User: A methionine sits in a loop of this target, close to two aspartates. The target is the enamine deaminase RidA from an unclassified Arthrobacter, and the binder is an antibody Fv.

Target sequence: MKRKLEAATVGPFSAGIISDGICYLSAQGGLDPMTGDVVPGGIRAETRQAMENIAAILASGGMTLDDVLTVTCYLTDISEWPAMNEEYASHFGADQILPARTAVAVAALPLNLRIEIAATARAPR

Starting VH and VL: VH: EVQLVESGGGLVQPGGSLRLSCAASGFAFNVFGIHWVRQAPGKGLEWVASIDPYSGRTSYADSVKGRFTISADTSKNTAYLQMNSLRAEDTAVYYCARINFSGGVSGGGGGGFAYWGQGTLVTVSS VL: DIQMTQSPSSLSASVGDRVTITCRASQSVGNGVAWYQQKPGKAPKLLIYSASNLQSGVPSRFSGSRSGTDFTLTISSLQPEDFATYYCQQHYGYTRTFGQGTKVEIK

Structure prediction before any mutation:
């Protein structure tokens, strides 16, 4: 049965959808949950906030980053990949099985974001 | 439906303390920042403090910094404003508010306060 | 703190009039300005966010615009229910500052 995670969005989409034991998340950028603005500090700060936003949305459904199965990182500048990767890696523990990941460059992201991160996760049955 | 309900207002003497609560329902509490805004009788709006309930990060207006502490308890879906060293100029209706967007969602933008409680009155009087 | 200077402090207008209210930021805030309507005894209601975006459920007679650090709320044809006080607010970064308010009275 299809169900929605409880998070509001601006547009005609859900923050997350659970069906058949899988959670499908909308892409998350480095937007401050208090302001709605892009966080200052460049790619590292935006990656940190995007990962925190993913974790917060997952927590609303009883999940954690350990439940993440796939990740797609969309960058506007591929040269920032090493800095993004260092910040990204810091969100996982030494014993965690890491998600499958794709990282690609795109022409642009909304709000002049440097990164957006899409994810899927296993959901509690 | 999104609801924010303030409580804890009342009469207090200068120098005293009071704790306000903002009970939230109808949304994922840890995904949205919670904000306190006050309005003195016959006066305009003044932002007081904000918290990100997930990370615990806070910010404060200069007028209350050092005297007020905002906190959140995600297990109770409630934010708190601890007000210490109260002064007559802290007399106001205190609202809690939430922005119109969850953080990090593509196509988002802006941070207007779309949801407000009904307010709770704090009176600081000798 | 970023100061928001709102003008006028009050105005009177007739039903059907075009009404404009302005707000000037003391420094650049990008598009980070919201507009609110407040009626006596009620909490504020969000009208416009990010300078020009209409909040869901707000009538299309309300609009916002930006020129540099100057922001404008426009009511294209004033209605009797638009009698209220209006506030601008900067929401740039992690501080928030409101203008002093503009009371709109219907003649």
């Amino acid at each position: 049965m299809k169900r929605k995670l409880e998070a509001a969005t601006v547009g005609p989409f859900s923050a997350g959808i659970i069906s058949d034991g899988i959670c499908y998340l909308s892409a998350q950028g480095g937007l401050d949950p208090m302001t709605g603005d892009v966080v200052p500090g460049g790619i590292r700060a935006e990656t940190r906030q995007a990962m925190e936003n993913i974790a917060a949305i997952l927590a609303s459904g009883g999940m954690t980053l350990d439940d993440v199965l796939t990740v797609t990182c969309y960058l506007t500048d591929i040269s920032e990949w090493p800095a993004m990767n260092e910040e990204y890696a810091s969100h996982f523990g030494a014993d965690q099985i890491l998600p499958a990941r794709t990282a690609v460059a795109v022409a642009a992201l909304p709000l002049n974001l440097r990164i957006e991160i899409a994810a899927t996760a296993r959901a509690p049955r | 439906e999104v609801q924010l309900v303030e409580s804890g207002g009342g009469l207090v003497q200068p120098g005293g303390s009071l704790r306000l609560s903002c009970a939230a329902s109808g949304f994922a509490f840890n995904v949205f920042g919670i904000h306190w805004v006050r309005q003195a009788p016959g006066k305009g709006l003044e932002w007081v403090a904000s918290i990100d309930p997930y990370s615990g990060r806070t910010s404060y207006a200069d007028s209350v910094k050092g005297r007020f502490t905002i906190s959140a308890d995600t297990s109770k879906n409630t934010a708190y404003l601890q007000m210490n060293s109260l002064r007559a100029e802290d007399t106001a209706v205190y609202y809690c508010a939430r922005i119109n967007f969850s953080g990090g969602v593509s196509g988002g933008g802006g941070g207007g306060f779309a949801y407000w409680g009904q307010g709770t009155l704090v009176t600081v009087s000798s | 703190d970023i100061q928001m200077t709102q003008s006028p402090s009050s105005l009177s207008a007739s039903v059907g009039d075009r009404v404009t209210i302005t707000c000037r930021a003391s420094q650049s805030v990008g598009n980070g300005v919201a507009w609110y309507q407040q009626k006596p005894g009620k909490a504020p209601k969000l009208l416009i966010y990010s300078a020009s975006n209409l909040q869901s459920g707000v009538p299309s007679r309300f609009s916002g615009s930006r020129s540099g650090t100057d922001f404008t709320l426009t009511i294209s044809s004033l209605q009797p229910e638009d009698f209220a006080t209006y506030y601008c607010q900067q929401h740039y970064g992690y501080t928030r500052t409101f203008g002093q308010g503009t009371k709109v009275e219907i003649k």

How do they meet?

Reply: Every structure and binding change here is a computational prediction, not an observation. Numbering is sequential along each chain; binder residues carry VH or VL, and the rest are the target's.

That methionine, Met34, lies against VH His35, Asp52, Arg57 and Ile99, with its backbone hydrogen-bonded to VH His35 and VL Arg96. VH Arg57 forms a salt bridge with Asp32, while VH Val31 and Tyr54 rest on the helix carrying Ala55, Ala56 and Ile57.

User: The first round combines VH Phe32→Leu, VH Arg57→Gln, VH Gly104→Arg and VL Gly93→His. What happens?

Reply: The variant is far less likely to bind, by the model, and has no reliable placement. Previously VH Phe32 packed against Ala8, and both glycines grazed the target. Glutamine cannot replace the charge VH Arg57 offered Asp32, but any of these edits could contribute. The starting design remains the current lead.

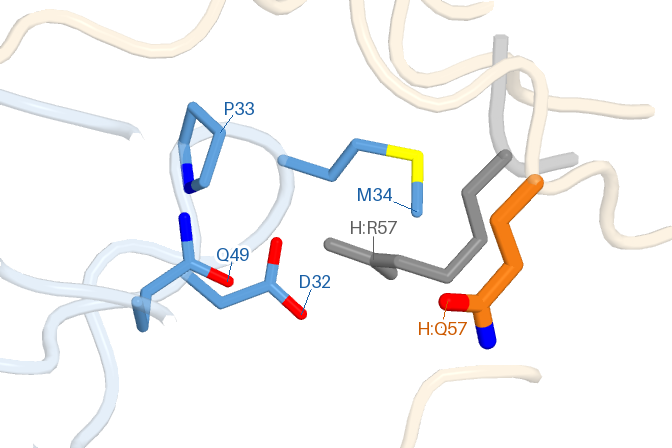
VH Arg57→Gln, overlaid on the earlier pose near Asp32, Pro33, Met34 and Gln49, with the old side chain gray, the new one orange and target residues blue. Here and below, any dashes link polar atoms that lie close in one sampled model; the discussion ignores those that don't recur across predictions.

User: What about VH Val31→Ala with VH Val105→Thr?

Reply: By the model, this pair is more likely to bind, and it becomes the current lead. VH Ala31 keeps Ile57 but gives up Ala56, and VH Phe32 leaves Ala8. In CDR-H3, VH Val105 brushed Phe13 and Ala27; threonine brushes Ala27, Gln28 and Glu116. Its hydroxyl may suit those polar neighbours, though such light contacts don't clearly explain the gain.

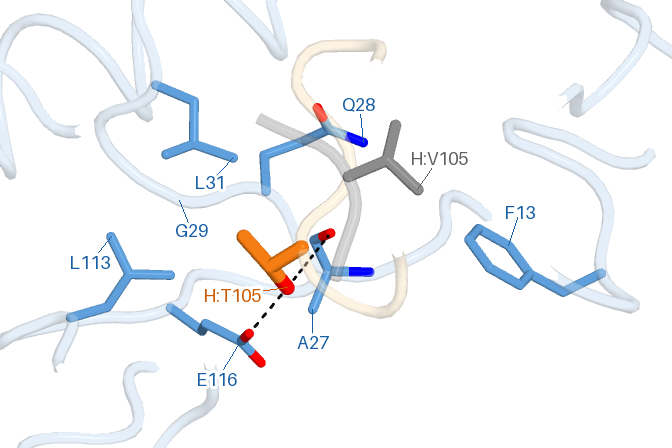
VH Val105→Thr among Phe13, Ala27, Gln28 and Glu116.

User: And VH Arg98→Glu alone?

Reply: Binding becomes far less likely in the model, with no dependable pose. VH Arg98 had no lasting target contact, so the interface offers no explanation. An arginine at the base of CDR-H3 often supports the loop, and reversing its charge may disturb that.

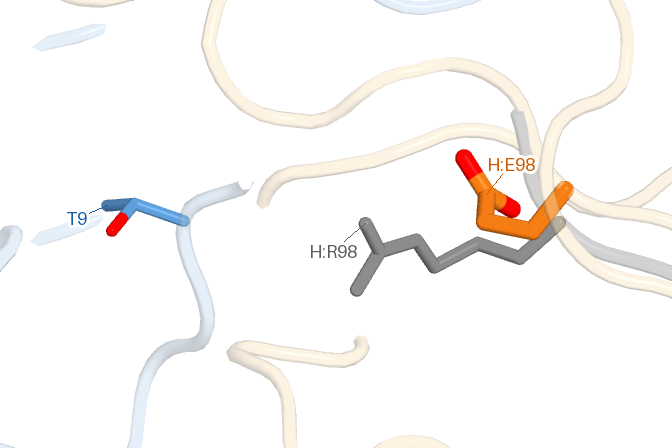
VH Arg98→Glu, shown with Thr9.

User: How does VL His91→Leu fare?

Reply: It is also far less likely to bind, by the model, which cannot settle on a complex. This CDR-L3 histidine only skimmed Thr35 and Asp37. Leucine may suit that polar spot poorly or alter packing between VH and VL.

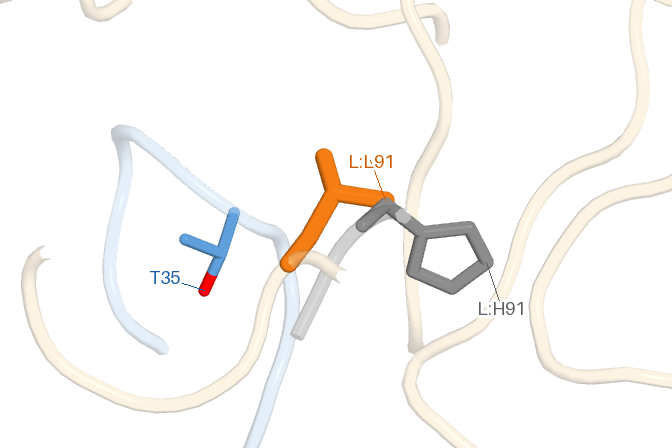
VL His91→Leu beside Thr35.

User: What does VH Arg57→Asn do by itself?

Reply: The model makes it far less likely to bind and finds no trustworthy pose. The arginine paired with Asp32 and lay against Met34. Asparagine is shorter and neutral, so this isolated edit suggests that reach, positive charge or both matter here.

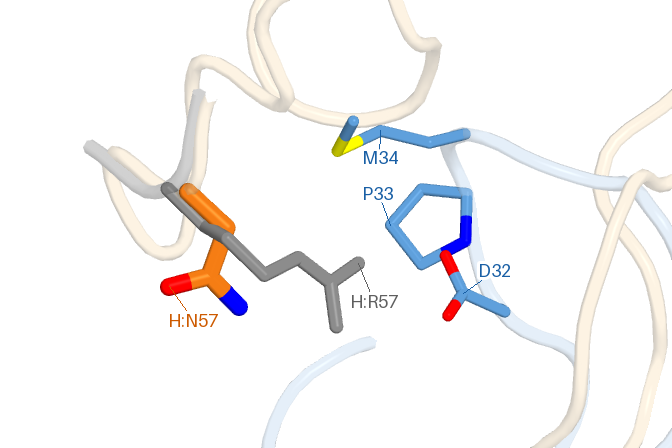
VH Arg57→Asn, overlaid on the earlier pose by Asp32, Pro33 and Met34.

User: Suppose VH Arg57→Tyr comes with VH Gly107→Ala?

Reply: That variant is far less likely to bind, by the model, and its placement is uncertain. Tyrosine offers bulk but no charge for Asp32. VH Gly107 just reached Leu111, and a methyl group there could restrict CDR-H3. The effects can't be separated.

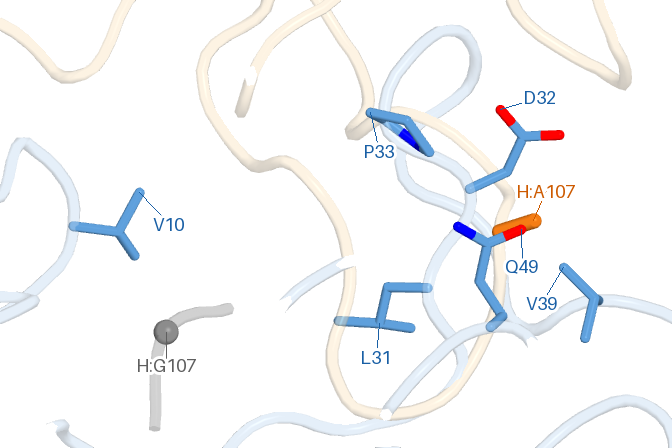
VH Gly107→Ala, overlaid on the earlier pose with Val10, Leu31, Asp32 and Pro33.

User: And VH Arg57→Asp with VH Ile99→Glu?

Reply: Far less likely to bind, the model says, again without a convincing complex. One acid replaces the partner of Asp32; the other replaces a hydrophobic residue lightly touching Pro33 through Gly36. Repulsion from this already acidic loop is plausible.

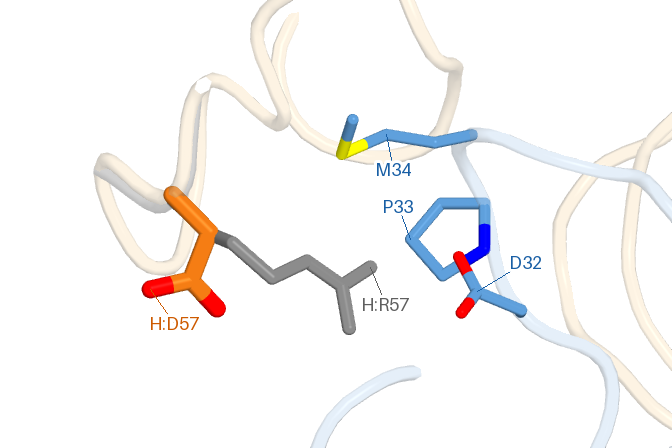
VH Arg57→Asp, overlaid on the earlier pose near Asp32, Pro33 and Met34.

User: What comes of VL Gly32→Lys?

Reply: The design is more likely to bind, by the model, and takes over as the current lead. The CDR-L1 glycine made no persistent contact, whereas lysine lies against Asp37 and forms a salt bridge with it. The gain probably comes from giving this second aspartate a positive partner.

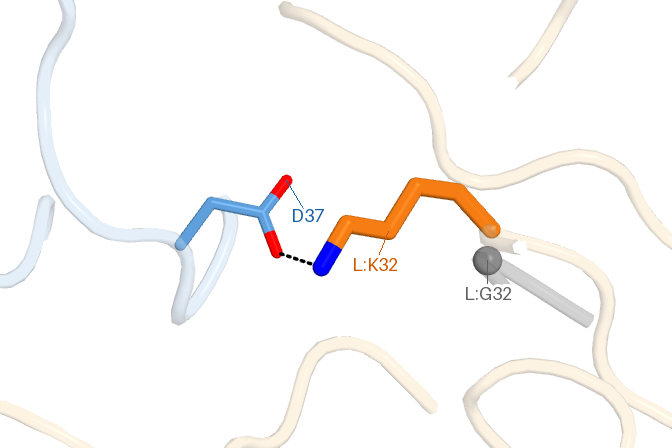
VL Gly32→Lys beside Asp37.

User: The next round pairs VH Phe29→Glu with VH Phe101→Val. What follows?

Reply: The model rates it far less likely to bind. VH position 29 loses its faint touch on Ser60, and VH position 101 shifts from Val10 to Ala8. VH Ala31 and Tyr54 gain helix contacts, but VH Asn30 leaves Ala56, and both the VH His35 bond to Met34 and the VH Arg57 salt bridge disappear. VH Phe29 typically anchors CDR-H1 in the core, so a charge there may distort the loop.

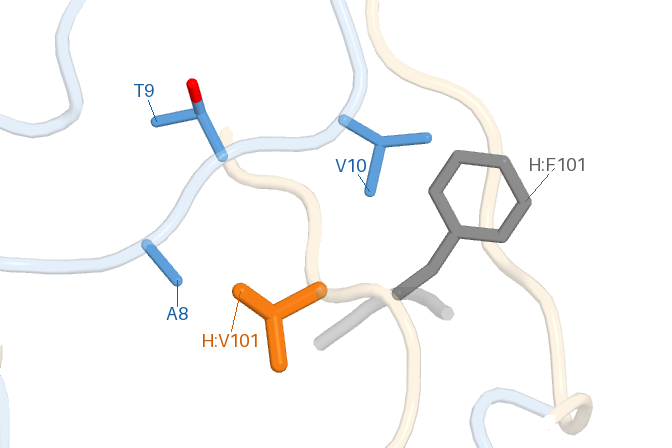
VH Phe101→Val near Ala8, Thr9 and Val10.

User: How about VH Gly26→Val and VH Ile99→Pro?

Reply: Together they leave the Fv far less likely to bind, by the model. VH position 26 trades a slight touch on Ala7 for one on Glu6. VH Pro99 grazes only Pro33, where isoleucine skirted Pro33 through Gly36. VH Phe101 gains Gly36 and VH Tyr115 gains Ala8, but hydrogen bonds from VH His35 to Met34 and VH Gly103 to Gly29 vanish. Either edit could strain its loop's backbone.

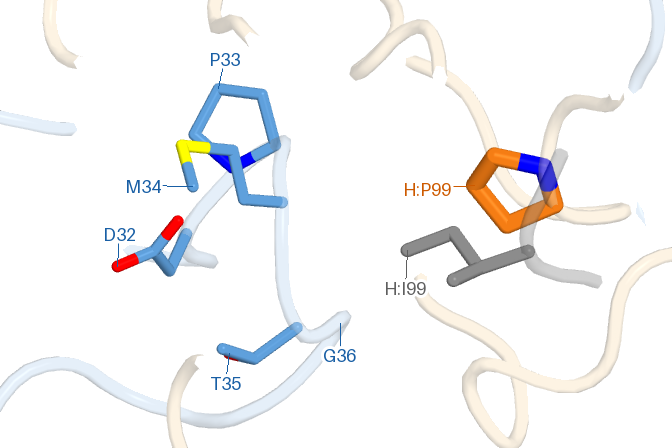
VH Ile99→Pro along the loop from Asp32 to Gly36.

User: What of VH Tyr54→Ile, VH Gly107→Lys, VH Gly110→Glu and VL Gly93→Ala together?

Reply: By the model, binding is far less likely, and no firm pose emerges. The ring that covered Ala55 and Ala56 is gone. VH Gly107 lay near Pro110 and Leu111, and the other glycines near Thr35 and Asp37, where glutamate could be repelled. No single edit can be blamed.

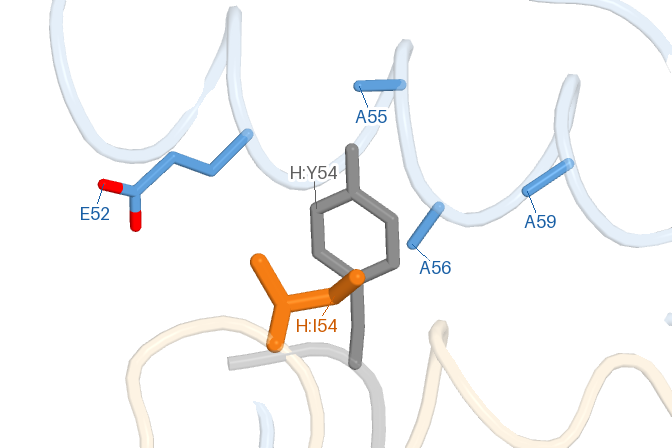
VH Tyr54→Ile against Glu52, Ala55, Ala56 and Ala59.

User: And VH Asn30→Ser with VH Gly103→Leu?

Reply: This variant is more likely to bind, by the model, and is the new current lead. VH Ser30 hydrogen-bonds to the Ala56 backbone, where asparagine simply packed. VH Leu103 exchanges glycine's backbone bond with Gly29 for packing against Ala15 and Ile57, plausibly covering a hydrophobic patch. VH Ala31, Ile99 and Phe101 pick up Ala56, Thr35 and Pro33 respectively, while VL Lys32 loses its packing on Asp37. The credit belongs to the pair.

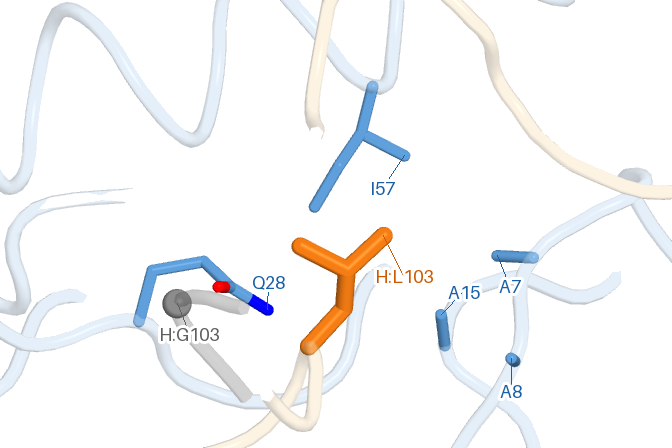
VH Gly103→Leu near Ala15, Gln28 and Ile57, with the old binder overlaid on the new pose.

User: Does VH Phe101→Tyr change anything?

Reply: The model finds it about equally likely to bind, so the current lead stays. Phenylalanine rested on Leu31, Pro33 and Gly36; tyrosine keeps Leu31 and Gly36, and VH Ala31 regains Ile57. Either ring seems to serve.

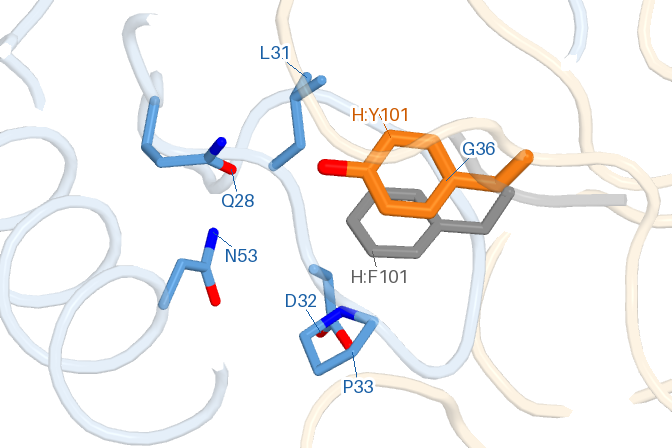
VH Phe101→Tyr among Leu31, Pro33 and Gly36.

User: What about VH Gly104→Trp with VL Gly93→Asn?

Reply: They make the Fv less likely to bind, by the model. Tryptophan spreads over Ala7, Thr9, Phe13, Ala15 and Ser26, replacing glycine's backbone bond to Gln28. Meanwhile VH Phe101 loses Pro33, VH Leu103 loses Ala15, and VH Thr105 loses a backbone bond to Ala27. VL Asn93 no longer brushes Thr35 and Asp37. The large ring may gain its contacts by displacing its neighbours.

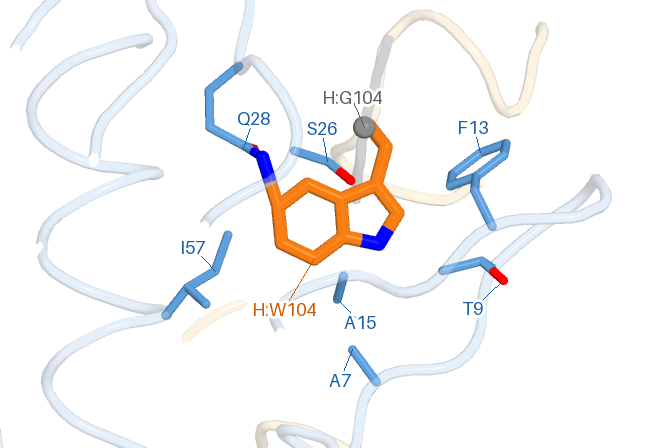
VH Gly104→Trp near Ala7, Thr9, Phe13, Ala15, Ser26 and Gln28.

User: And VH Thr105→Arg with VL Arg96→Asn?

Reply: Less likely to bind is the model's answer. In the current lead, VH Thr105 hydrogen-bonds to Glu116 and the Ala27 backbone, nestled against Gln28, Leu31 and Leu113. Arginine instead lies on Phe13 without pairing with Glu116, perhaps because it is too long for the niche. VL Asn96 drops arginine's bond to the Met34 backbone. VH Ala31 gains Ile57, evidently too little to compensate.

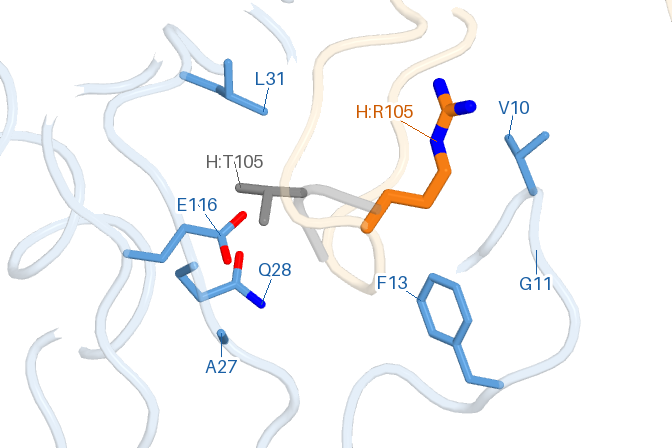
VH Thr105→Arg near Phe13, Ala27, Gln28 and Glu116.

User: What happens with VH Asp52→Asn, Pro53→Val, Phe101→Tyr and Gly111→Ala?

Reply: The combination is more likely to bind, by the model, and becomes the current lead. VH Asp52 sat near the target's like-charged Glu52; asparagine removes that charge, keeps Met34 and hydrogen-bonds to Asp32. That is a plausible cause, though untested alone. VH Tyr101 lies on Leu31 and Pro33, VH position 53 still makes no stable contact, and VH position 111 still grazes Thr35.

VH Ser50 takes up packing on Met34 as VH Arg57 relinquishes it, and VH Ala31 gains Ile57. The VH Gly33 backbone bond to Pro33 and the VL Tyr94 contact with Asp32 are lost.

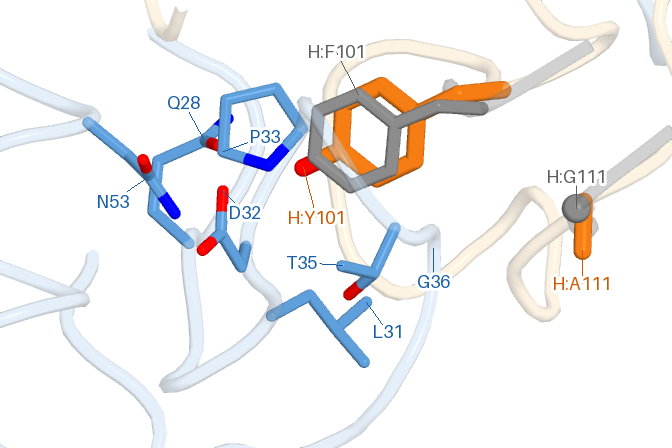
VH Phe101→Tyr and VH Gly111→Ala near Leu31, Pro33, Thr35 and Gly36.

User: How do VH Ala31→Ser and VH Arg57→Tyr fare?

Reply: By the model, the pair is less likely to bind. VH Ser31 swaps packing on Ala56 and Ile57 for a bond to the Ile57 backbone. VH Tyr57 rests on Met34, sacrificing the Asp32 salt bridge and a hydrogen bond to Gln49. VL Tyr94 and Arg96 recover contacts, but VH Ser50 loses its Met34 packing, and VH His35 and Asn52 lose their bonds to Met34 and Asp32. This fits a preference for arginine at VH position 57, although serine may contribute.

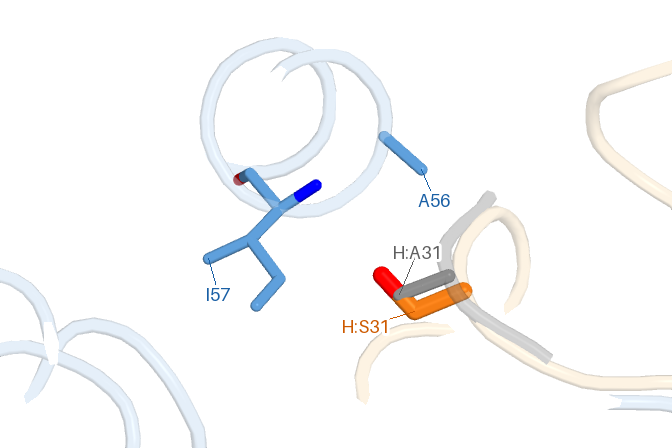
VH Ala31→Ser beside Ala56 and Ile57.

User: Which design comes out best overall?

Reply: The current lead, which has a confidently predicted interface and is far more likely to bind than the start, by the model. It carries VH Ser30, Ala31, Asn52, Val53, Tyr101, Leu103, Thr105 and Ala111, plus VL Lys32.

Its sequence: VH: EVQLVESGGGLVQPGGSLRLSCAASGFAFSAFGIHWVRQAPGKGLEWVASINVYSGRTSYADSVKGRFTISADTSKNTAYLQMNSLRAEDTAVYYCARINYSLGTSGGGGAGFAYWGQGTLVTVSS VL: DIQMTQSPSSLSASVGDRVTITCRASQSVGNKVAWYQQKPGKAPKLLIYSASNLQSGVPSRFSGSRSGTDFTLTISSLQPEDFATYYCQQHYGYTRTFGQGTKVEIK

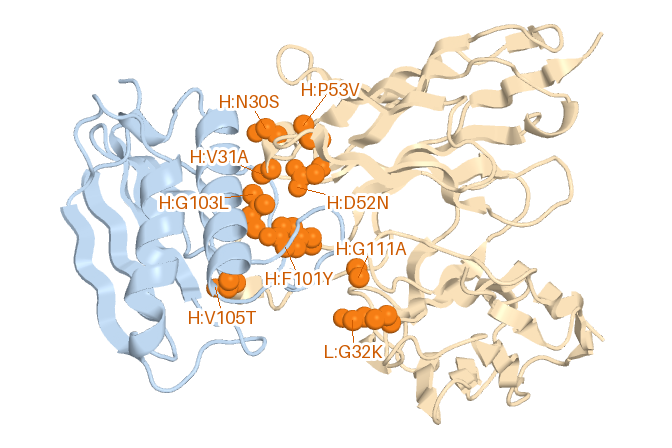
The whole final complex, target pale blue and binder pale orange, with side chains that differ from the start as orange spheres.

User: So what does this target want from a binder?

Reply: The predictions favor enclosing Met34, here with VH His35, Ser50, Asn52 and VL Tyr94, and meeting the flanking aspartates with long positive side chains: VH Arg57 for Asp32 and VL Lys32 for Asp37. On the helix, they favor small residues at VH positions 30 and 31 and a ring at VH 54.

In CDR-H3, the favored pattern is hydrophobic VH Ile99, an aromatic at VH 101 over Leu31 and Pro33, VH Leu103 against Ala15 and Ile57, glycine at VH 104, and compact, polar VH Thr105 facing Glu116. Much of this rests on combined edits.

The predictions discourage acids near the Met34 loop, bulk at VH 104 or 105, and replacing VH Arg57. They also favor keeping VH Arg98 and VL His91, despite how little either touches the target.